Scientist: A lone phenylalanine sits among leucines, isoleucines and charged residues at this largely helical site on a metallopeptidase. We have a nanobody to modify, with both chains numbered sequentially.

Target: MGHERMAEQLGVTVVSGYPPHGWWGSYDPDRHRIMIRPDLGYIQARSTIWHELGHAHYQHVGCTPKQERQARMWAARHLITPSAFVDAARITDDLISIAHRLSVMPDDVRHFEQSLTLDELLHLRKEINKAHE

Starting nanobody: QVQLQESGGGLVQAGGSLRLSCKASGIIISLYWMTWYRQAPGKERELVALITDGGKTFTVDSVKGRFTISRDNVQNTVYLEMNNLKPEDTAVYYCNAQKRFRRLQYWGQGTQVTVSS

Predicted starting complex, target first:
């Protein structure tokens, strides 16, 4: 699902602008509004939008470390599918190379891996190590 | 060459505690998934606890709340703190290093843990 449909489902508008402190994006819970810098590259902007949608999804009203972790992991699970991760990881085990192949930020890959349960981690390992037939 | 050396096993009374250590050489443990497995006589080797390269930890349900995996990246050593030990925890405990999602892995020789009732 693309971030535009997710924004519609969450009742969130996305606008261009300059968040405080040079941040790439911000979420205003009172207005149900995400602000994204217009000068970001495609990968940076998409990663940032999904992160702010995470704050909207969890209905965050603050900016605590726990809230940031939740938003990061939720965004990573939308930016990266398990099947796409398996395909990239079969070719390389380098995190930056995986991020490049998936057209995501390196931190998105880190957060995707951090979000895995033990069962998921073992399942993905099994899938990655299946030989190409 | 890669070596994983387990230590800290032994005989302990039920309800007691042990700390296992796995000192690694030839790899940097923070680049690997470090895992403790155990194998009781006549049983298959089973995963007990895992710490990812990123530091996230897992323990299986049978030892949750009693066992804790940790690491010291400076000493290149992985630990298993085992508390409230039960006779069913009796096994040879093995340290394993696996290159993240890859097939490449290394095994220690194992350390015996025996819990008497």
């Amino acid at each position: 699902m693309g971030h535009e449909r997710m924004a519609e489902q969450l009742g969130v508008t996305v606008v261009s602008g300059y968040p405080p402190h040079g941040w790439w994006g911000s979420y205003d819970p009172d207005r149900h509004r995400i602000m994204i810098r217009p000068d970001l590259g495609y990968i940076q902007a998409r990663s940032t939008i999904w992160h702010e949608l995470g704050h909207a999804h969890y209905q965050h009203v603050g900016c605590t470390p726990k809230q940031e972790r939740q938003a990061r992991m939720w965004a990573a699970r939308h930016l990266i599918t398990p099947s796409a991760f398996v395909d990239a990881a079969r070719i390389t085990d380098d995190l930056i190379s995986i991020a490049h192949r998936l057209s995501v930020m390196p931190d998105d890959v880190r957060h995707f891996e951090q979000s895995l349960t033990l069962d998921e981690l073992l399942h993905l390992r099994k899938e990655i190590n299946k030989a190409h037939e | 060459q890669v070596q994983l050396q387990e230590s800290g096993g032994g005989l302990v009374q039920a309800g007691g505690s042990l700390r296992l250590s796995c000192k690694a050489s030839g790899i940097i443990i923070s680049l690997y998934w470090m895992t403790w497995y155990r194998q009781a006589p006549g049983k298959e080797r089973e995963l007990v606890a895992l710490i990812t390269d990123g530091g996230k930890t897992f323990t299986v349900d049978s030892v949750k709340g009693r066992f804790t995996i940790s690491r010291d990246n400076v000493q290149n050593t992985v630990y298993l703190e085992m508390n409230n030990l039960k006779p069913e925890d009796t096994a040879v405990y093995y340290c394993n290093a696996q290159k993240r999602f890859r097939r490449l892995q290394y095994w220690g020789q194992g350390t015996q843990v025996t819990v008497s009732s």

Colleague: All structures and outcomes here are computed, with nothing measured at the bench. Each mutant is built on the running best and compared with it.

Scientist: What does p.Arg100Lys + p.Phe101Ile do in CDR3?

Colleague: Computed binding goes down sharply. Binder Phe101 lies against target Phe85, Glu113, Leu116, Leu124, Arg125 and Ile128, whereas isoleucine reaches only Phe85, Glu113 and Leu124. Lys100 lacks arginine's salt bridge to target Glu113, and the nanobody shifts. The smaller side chain at 101 probably underfills this hydrophobic patch.

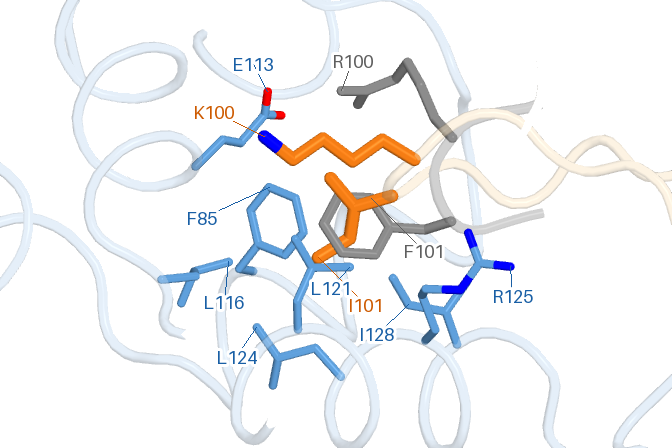
Replacements p.Phe101Ile + p.Arg100Lys near target Phe85, Glu113 and Leu124, with old side chains gray, new ones orange and target residues blue. Each close-up shows one of several predicted models, with close polar atoms joined by dashes; the description keeps to bonds found in a majority of the models.

Scientist: And p.Lys99Glu + p.Phe101Tyr + p.Arg102Tyr?

Colleague: It is predicted to bind far more weakly, with no reliable placement. Binder Lys99 and Arg102 originally lie by target Asp93, so removing two positive charges and adding a negative one may be unfavorable.

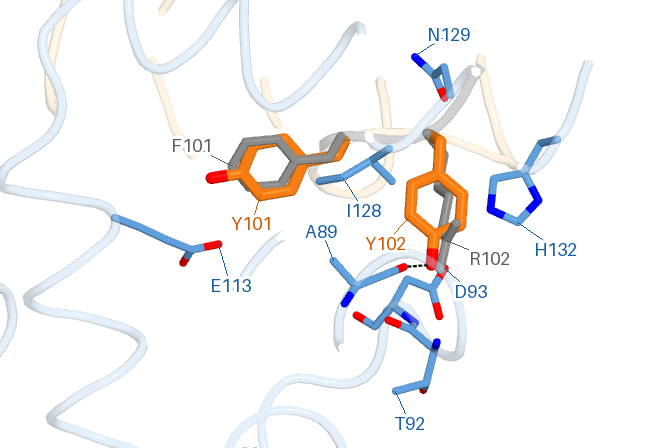
Replacements p.Phe101Tyr + p.Arg102Tyr near target Asp93, Glu113 and Ile128.

Scientist: What about p.Gly54Thr + p.Phe101Gln + p.Arg103Ala?

Colleague: This is expected to reduce affinity greatly, and no dependable complex emerges. Binder Gly54 has no stable contact to lose, while Arg103 hydrogen-bonds to target Asn129. I suspect polar glutamine substitutes poorly for the ring at 101, though nothing isolates it.

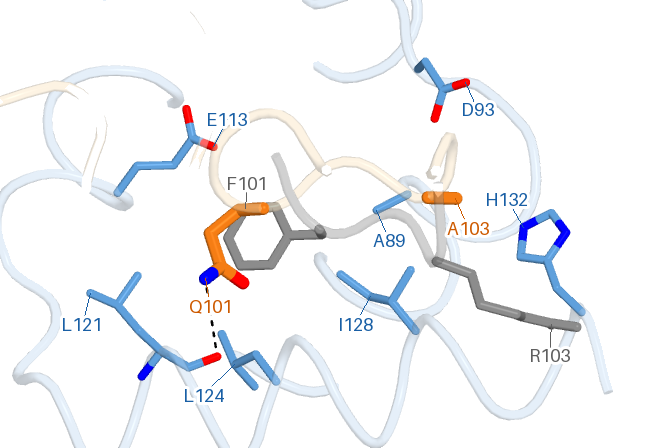
Replacements p.Phe101Gln + p.Arg103Ala near target Glu113, Leu124 and Ile128.

Scientist: How does p.Phe58Tyr + p.Arg100Lys + p.Arg103Gly fare?

Colleague: Computed binding is essentially unchanged, so the starting design stays. In CDR2, Tyr58 still rests on target Thr117, Leu118 and Leu121 and adds a hydrogen bond to the Leu116 backbone. Gly103 loses the bonds to target Asn129, perhaps offsetting that. Lys100 keeps the salt bridge this time, which points toward isoleucine as the earlier problem.

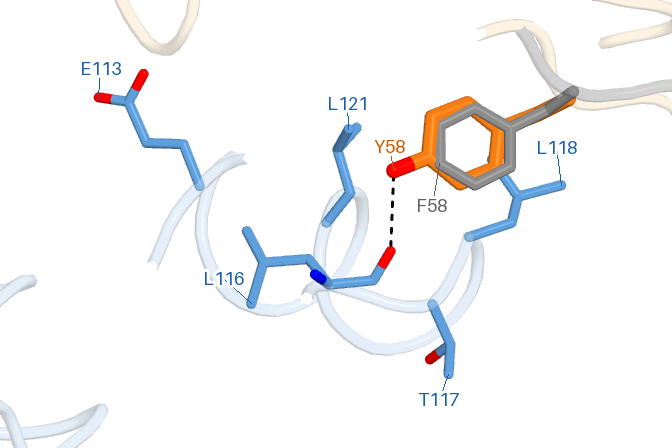
Replacement p.Phe58Tyr near target Leu116, Thr117, Leu118 and Leu121.

Scientist: What happens with p.Trp33Thr + p.Lys56His?

Colleague: The pair is predicted to impair binding severely, leaving the placement uncertain. Trp33 in CDR1 covers target Leu121 and Arg125, and Lys56 in CDR2 bonds to the backbone of target Gln114 and Leu116. Threonine may be too small for tryptophan's job, but either replacement could be responsible.

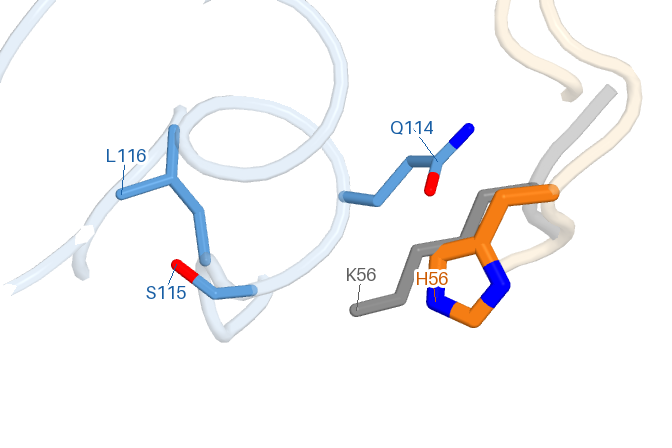
Replacement p.Lys56His near target Gln114, Ser115 and Leu116.

Scientist: And p.Trp33Phe + p.Phe101Tyr?

Colleague: Computed binding goes up, making this the running best. Phe33 keeps target Leu121 but lets go of Arg125. Tyr101 stays against target Phe85, Arg125 and Ile128 and now hydrogen-bonds to Glu113. A ring with a donor plausibly suits a hydrophobic patch bordered by an acid, though Phe33 may contribute too.

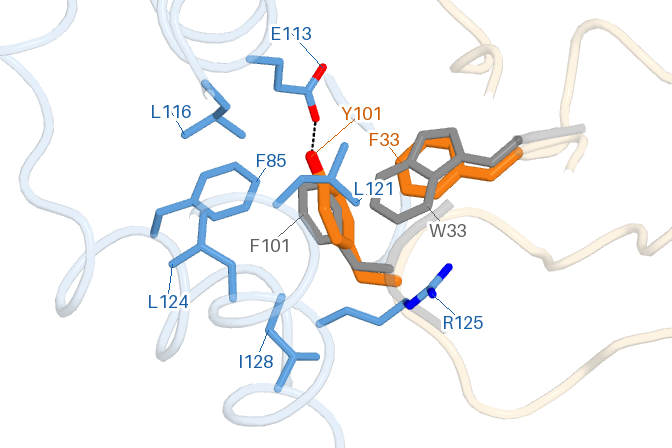
Replacements p.Phe101Tyr + p.Trp33Phe near target Phe85, Glu113, Leu121 and Arg125.

Scientist: What does p.Phe58Leu + p.Gln98Arg give?

Colleague: A large drop in computed binding. Leu58 holds only target Leu118, losing Thr117 and Leu121. In CDR3, Arg98 gives up glutamine's hydrogen bond to target Arg125 and puts like charges together, although it bonds to Asn129. The nanobody moves, and its Lys56 loses target Gln114.

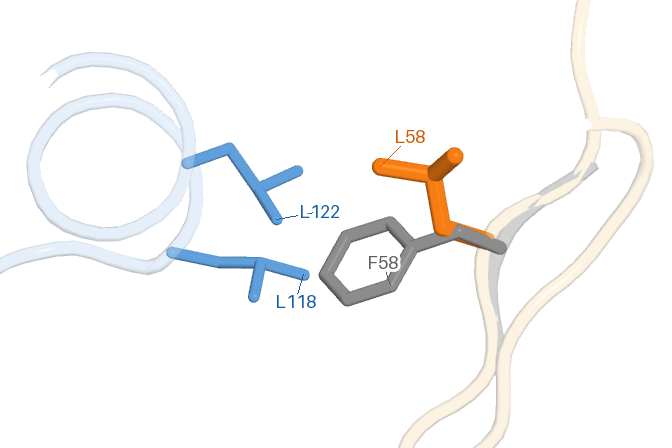
Replacement p.Phe58Leu near target Leu118 and Leu122, with the old binder superimposed on the new pose.

Scientist: How about p.Phe58Trp + p.Arg102His?

Colleague: Affinity is expected to fall steeply, and the complex has no trustworthy arrangement. Binder Arg102 bonds to the backbone of target Ala89 and Arg90, which shorter histidine may not reach. Tryptophan might also crowd the target surface around Leu118.

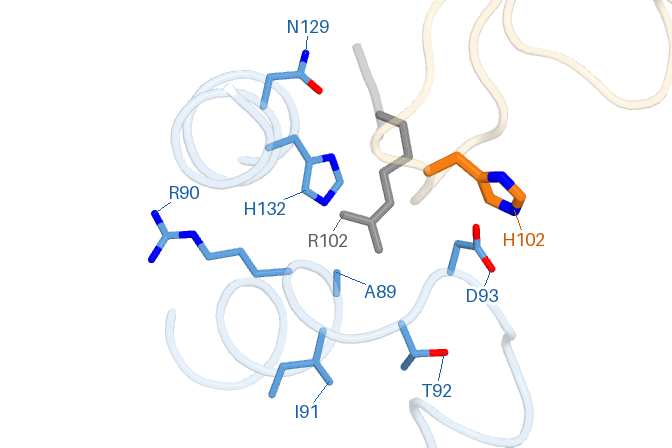
Replacement p.Arg102His near target Ala89, Arg90 and Asp93.

Scientist: And p.Phe58Trp + p.Lys99Arg?

Colleague: It is predicted to bind much more weakly, again without a settled position. Binder Lys99 only grazes target Asp93, and arginine preserves its charge. Trp58 is common to both mutants, so its bulk is the likelier cause.

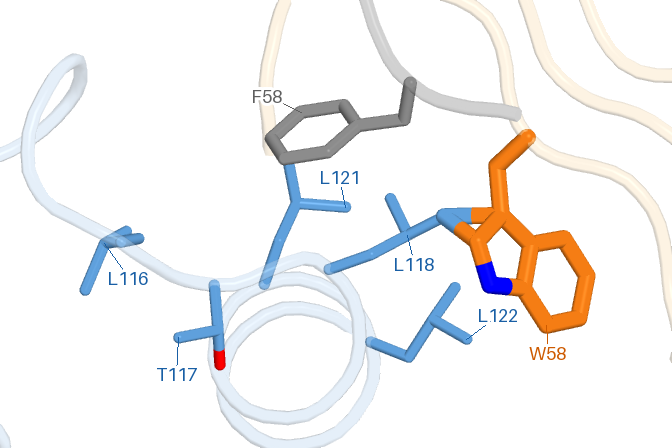
Replacement p.Phe58Trp near target Thr117, Leu118 and Leu121.

Scientist: What comes of p.Gly54Tyr + p.Phe58Ile + p.Arg103His?

Colleague: Computed binding goes far down. Tyr54 gains contacts with target Glu113 and Gln114, but Ile58 retains only Leu118. His103 touches target Asn129 and His132 without arginine's hydrogen bonds. The new contacts apparently cannot make up for the losses.

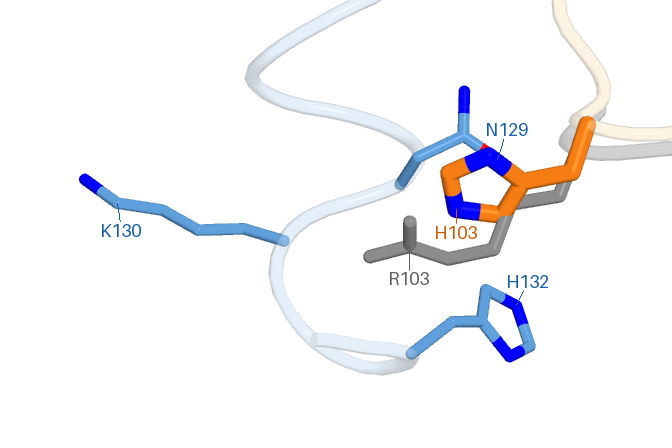
Replacement p.Arg103His near target Asn129, Lys130 and His132.

Scientist: What about p.Leu31Ser + p.Gln98Arg?

Colleague: This is predicted to improve binding and becomes the running best. Position 31 in CDR1 has no lasting target contact with either side chain. Arg98 still lies against target Arg125, with like charges close and glutamine's hydrogen bond gone. The contacts don't explain the gain, but Arg98 can evidently be accommodated.

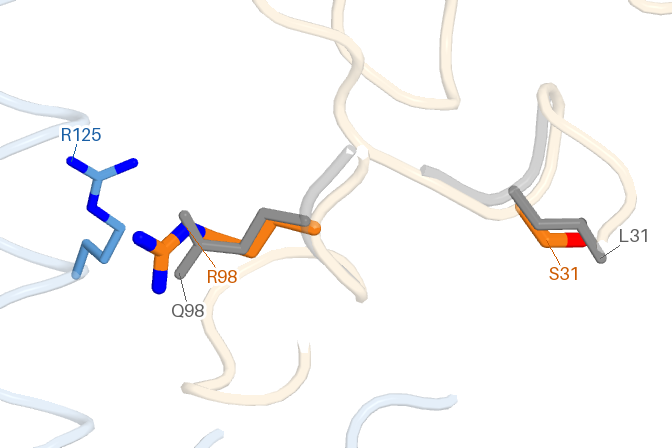
Replacements p.Gln98Arg + p.Leu31Ser, with target Arg125.

Scientist: And p.Arg102Ser + p.Arg103Asn?

Colleague: Expected affinity holds about level, and both arginines stay. Ser102 loses the bond to target Ala89, while Asn103 still touches target Asn129 and bonds to it through its own backbone. Neither arginine seems essential here.

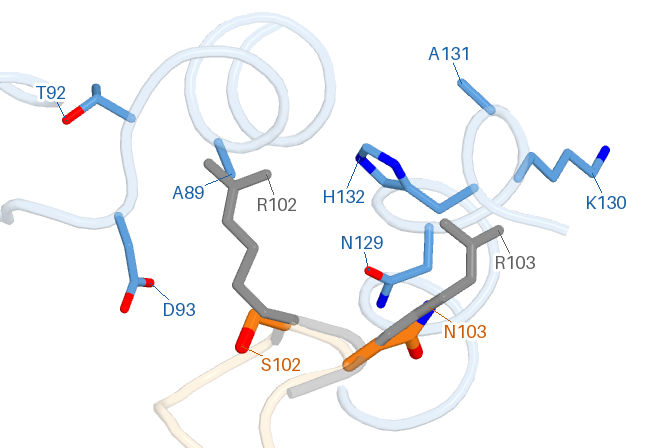
Replacements p.Arg103Asn + p.Arg102Ser near target Ala89, Asp93 and Asn129.

Scientist: What does p.Arg98Lys + p.Tyr101Lys do?

Colleague: It is expected to reduce affinity drastically, with no credible docking. Lys98 preserves the charge beside target Arg125. Lys101, however, puts a flexible, charged chain where a ring meets target Phe85 and Ile128, probably the greater cost.

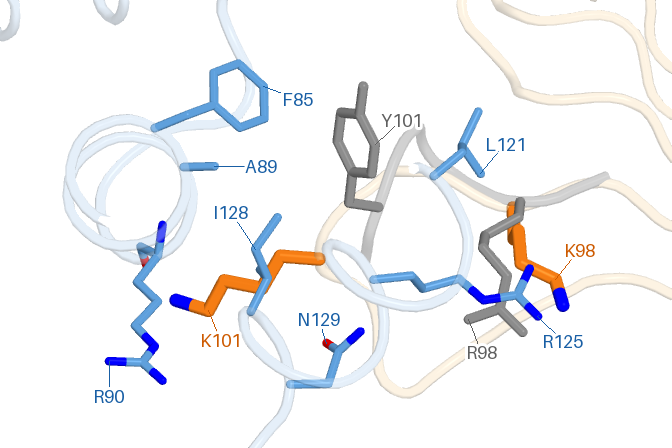
Replacements p.Tyr101Lys + p.Arg98Lys near target Phe85, Arg125 and Ile128, overlaid on the earlier design's pose.

Scientist: How does p.Lys56His + p.Phe58Leu + p.Tyr101Trp fare?

Colleague: It is predicted to bind more tightly and takes over as the running best. Trp101 keeps tyrosine's partners, including the hydrogen bond to target Glu113, and extends to Leu116, Leu121 and Leu124. His56 bonds to the backbone of target Leu116 as well as Gln114. Leu58 now holds target Thr117, Leu118 and Leu121. The larger ring may fill the patch better, but the credit can't be divided. His56 and Leu58 both appear in weaker mutants, so context seems to matter.

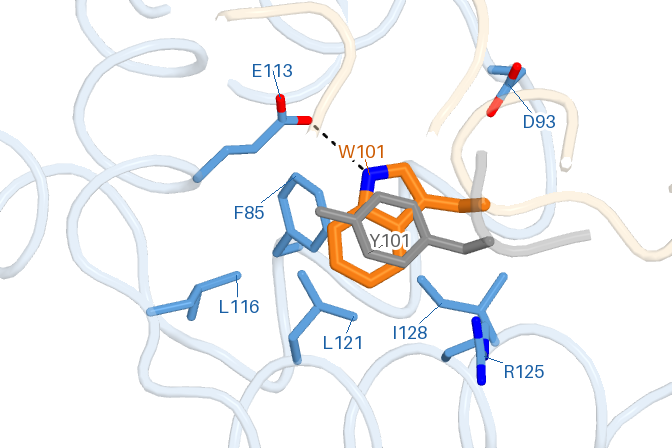
Replacement p.Tyr101Trp near target Phe85, Glu113, Leu116, Leu121 and Ile128.

Scientist: And p.Arg98Asn + p.Arg100Asn?

Colleague: Computed binding goes down heavily. Binder Arg100 forms salt bridges with target Asp93 and Glu113, whereas Asn100 merely brushes Asp93. Asn98 scarcely reaches target Arg125, and binder Trp101 loses its backbone bond to Asp93. Short, neutral side chains seem to lack the reach and charge needed.

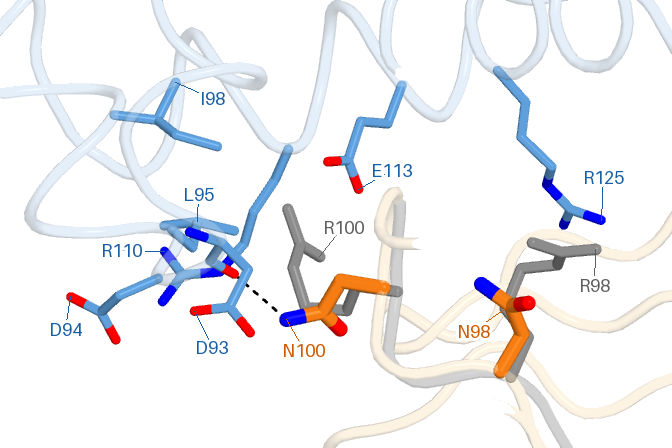
Replacements p.Arg100Asn + p.Arg98Asn near target Asp93, Glu113 and Arg125.

Scientist: Which design is best overall?

Colleague: The one carrying p.Leu31Ser + p.Trp33Phe + p.Lys56His + p.Phe58Leu + p.Gln98Arg + p.Phe101Trp. It is predicted to bind far more tightly than the start, with a confidently modelled interface.

Final nanobody: QVQLQESGGGLVQAGGSLRLSCKASGIIISSYFMTWYRQAPGKERELVALITDGGHTLTVDSVKGRFTISRDNVQNTVYLEMNNLKPEDTAVYYCNARKRWRRLQYWGQGTQVTVSS

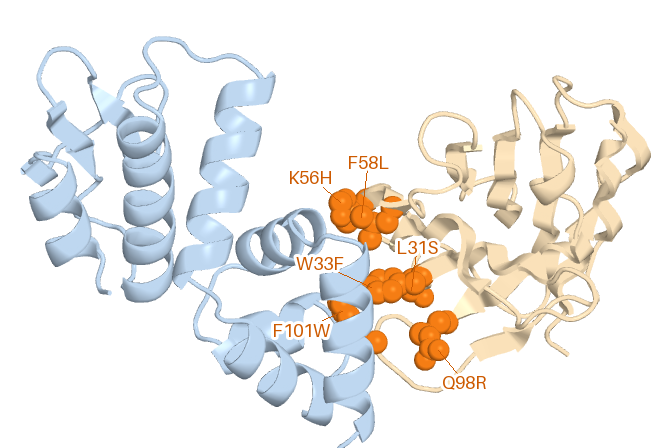
The whole final complex, with the target pale blue, the binder pale orange and side chains differing from the start as orange spheres.

Scientist: So what does this target want from a binder?

Colleague: The predictions favor a large aromatic at binder position 101, against target Phe85, Leu124 and Ile128, ideally with a donor for Glu113. They favor a long positive side chain at 100 for target Asp93 and Glu113, and glutamine or arginine at 98 against Arg125. In CDR2, position 56 should bond to the target backbone around Gln114, and 58 should cover Thr117, Leu118 and Leu121, as phenylalanine, tyrosine or, in some settings, leucine can. Position 33 does well as an aromatic, while 102 and 103 allow some smaller residues.

Avoid isoleucine, glutamine or lysine at 101, tryptophan or isoleucine at 58, threonine at 33, and shortening 98 and 100 together. Each warning rests on combined replacements, so the blame is inferred.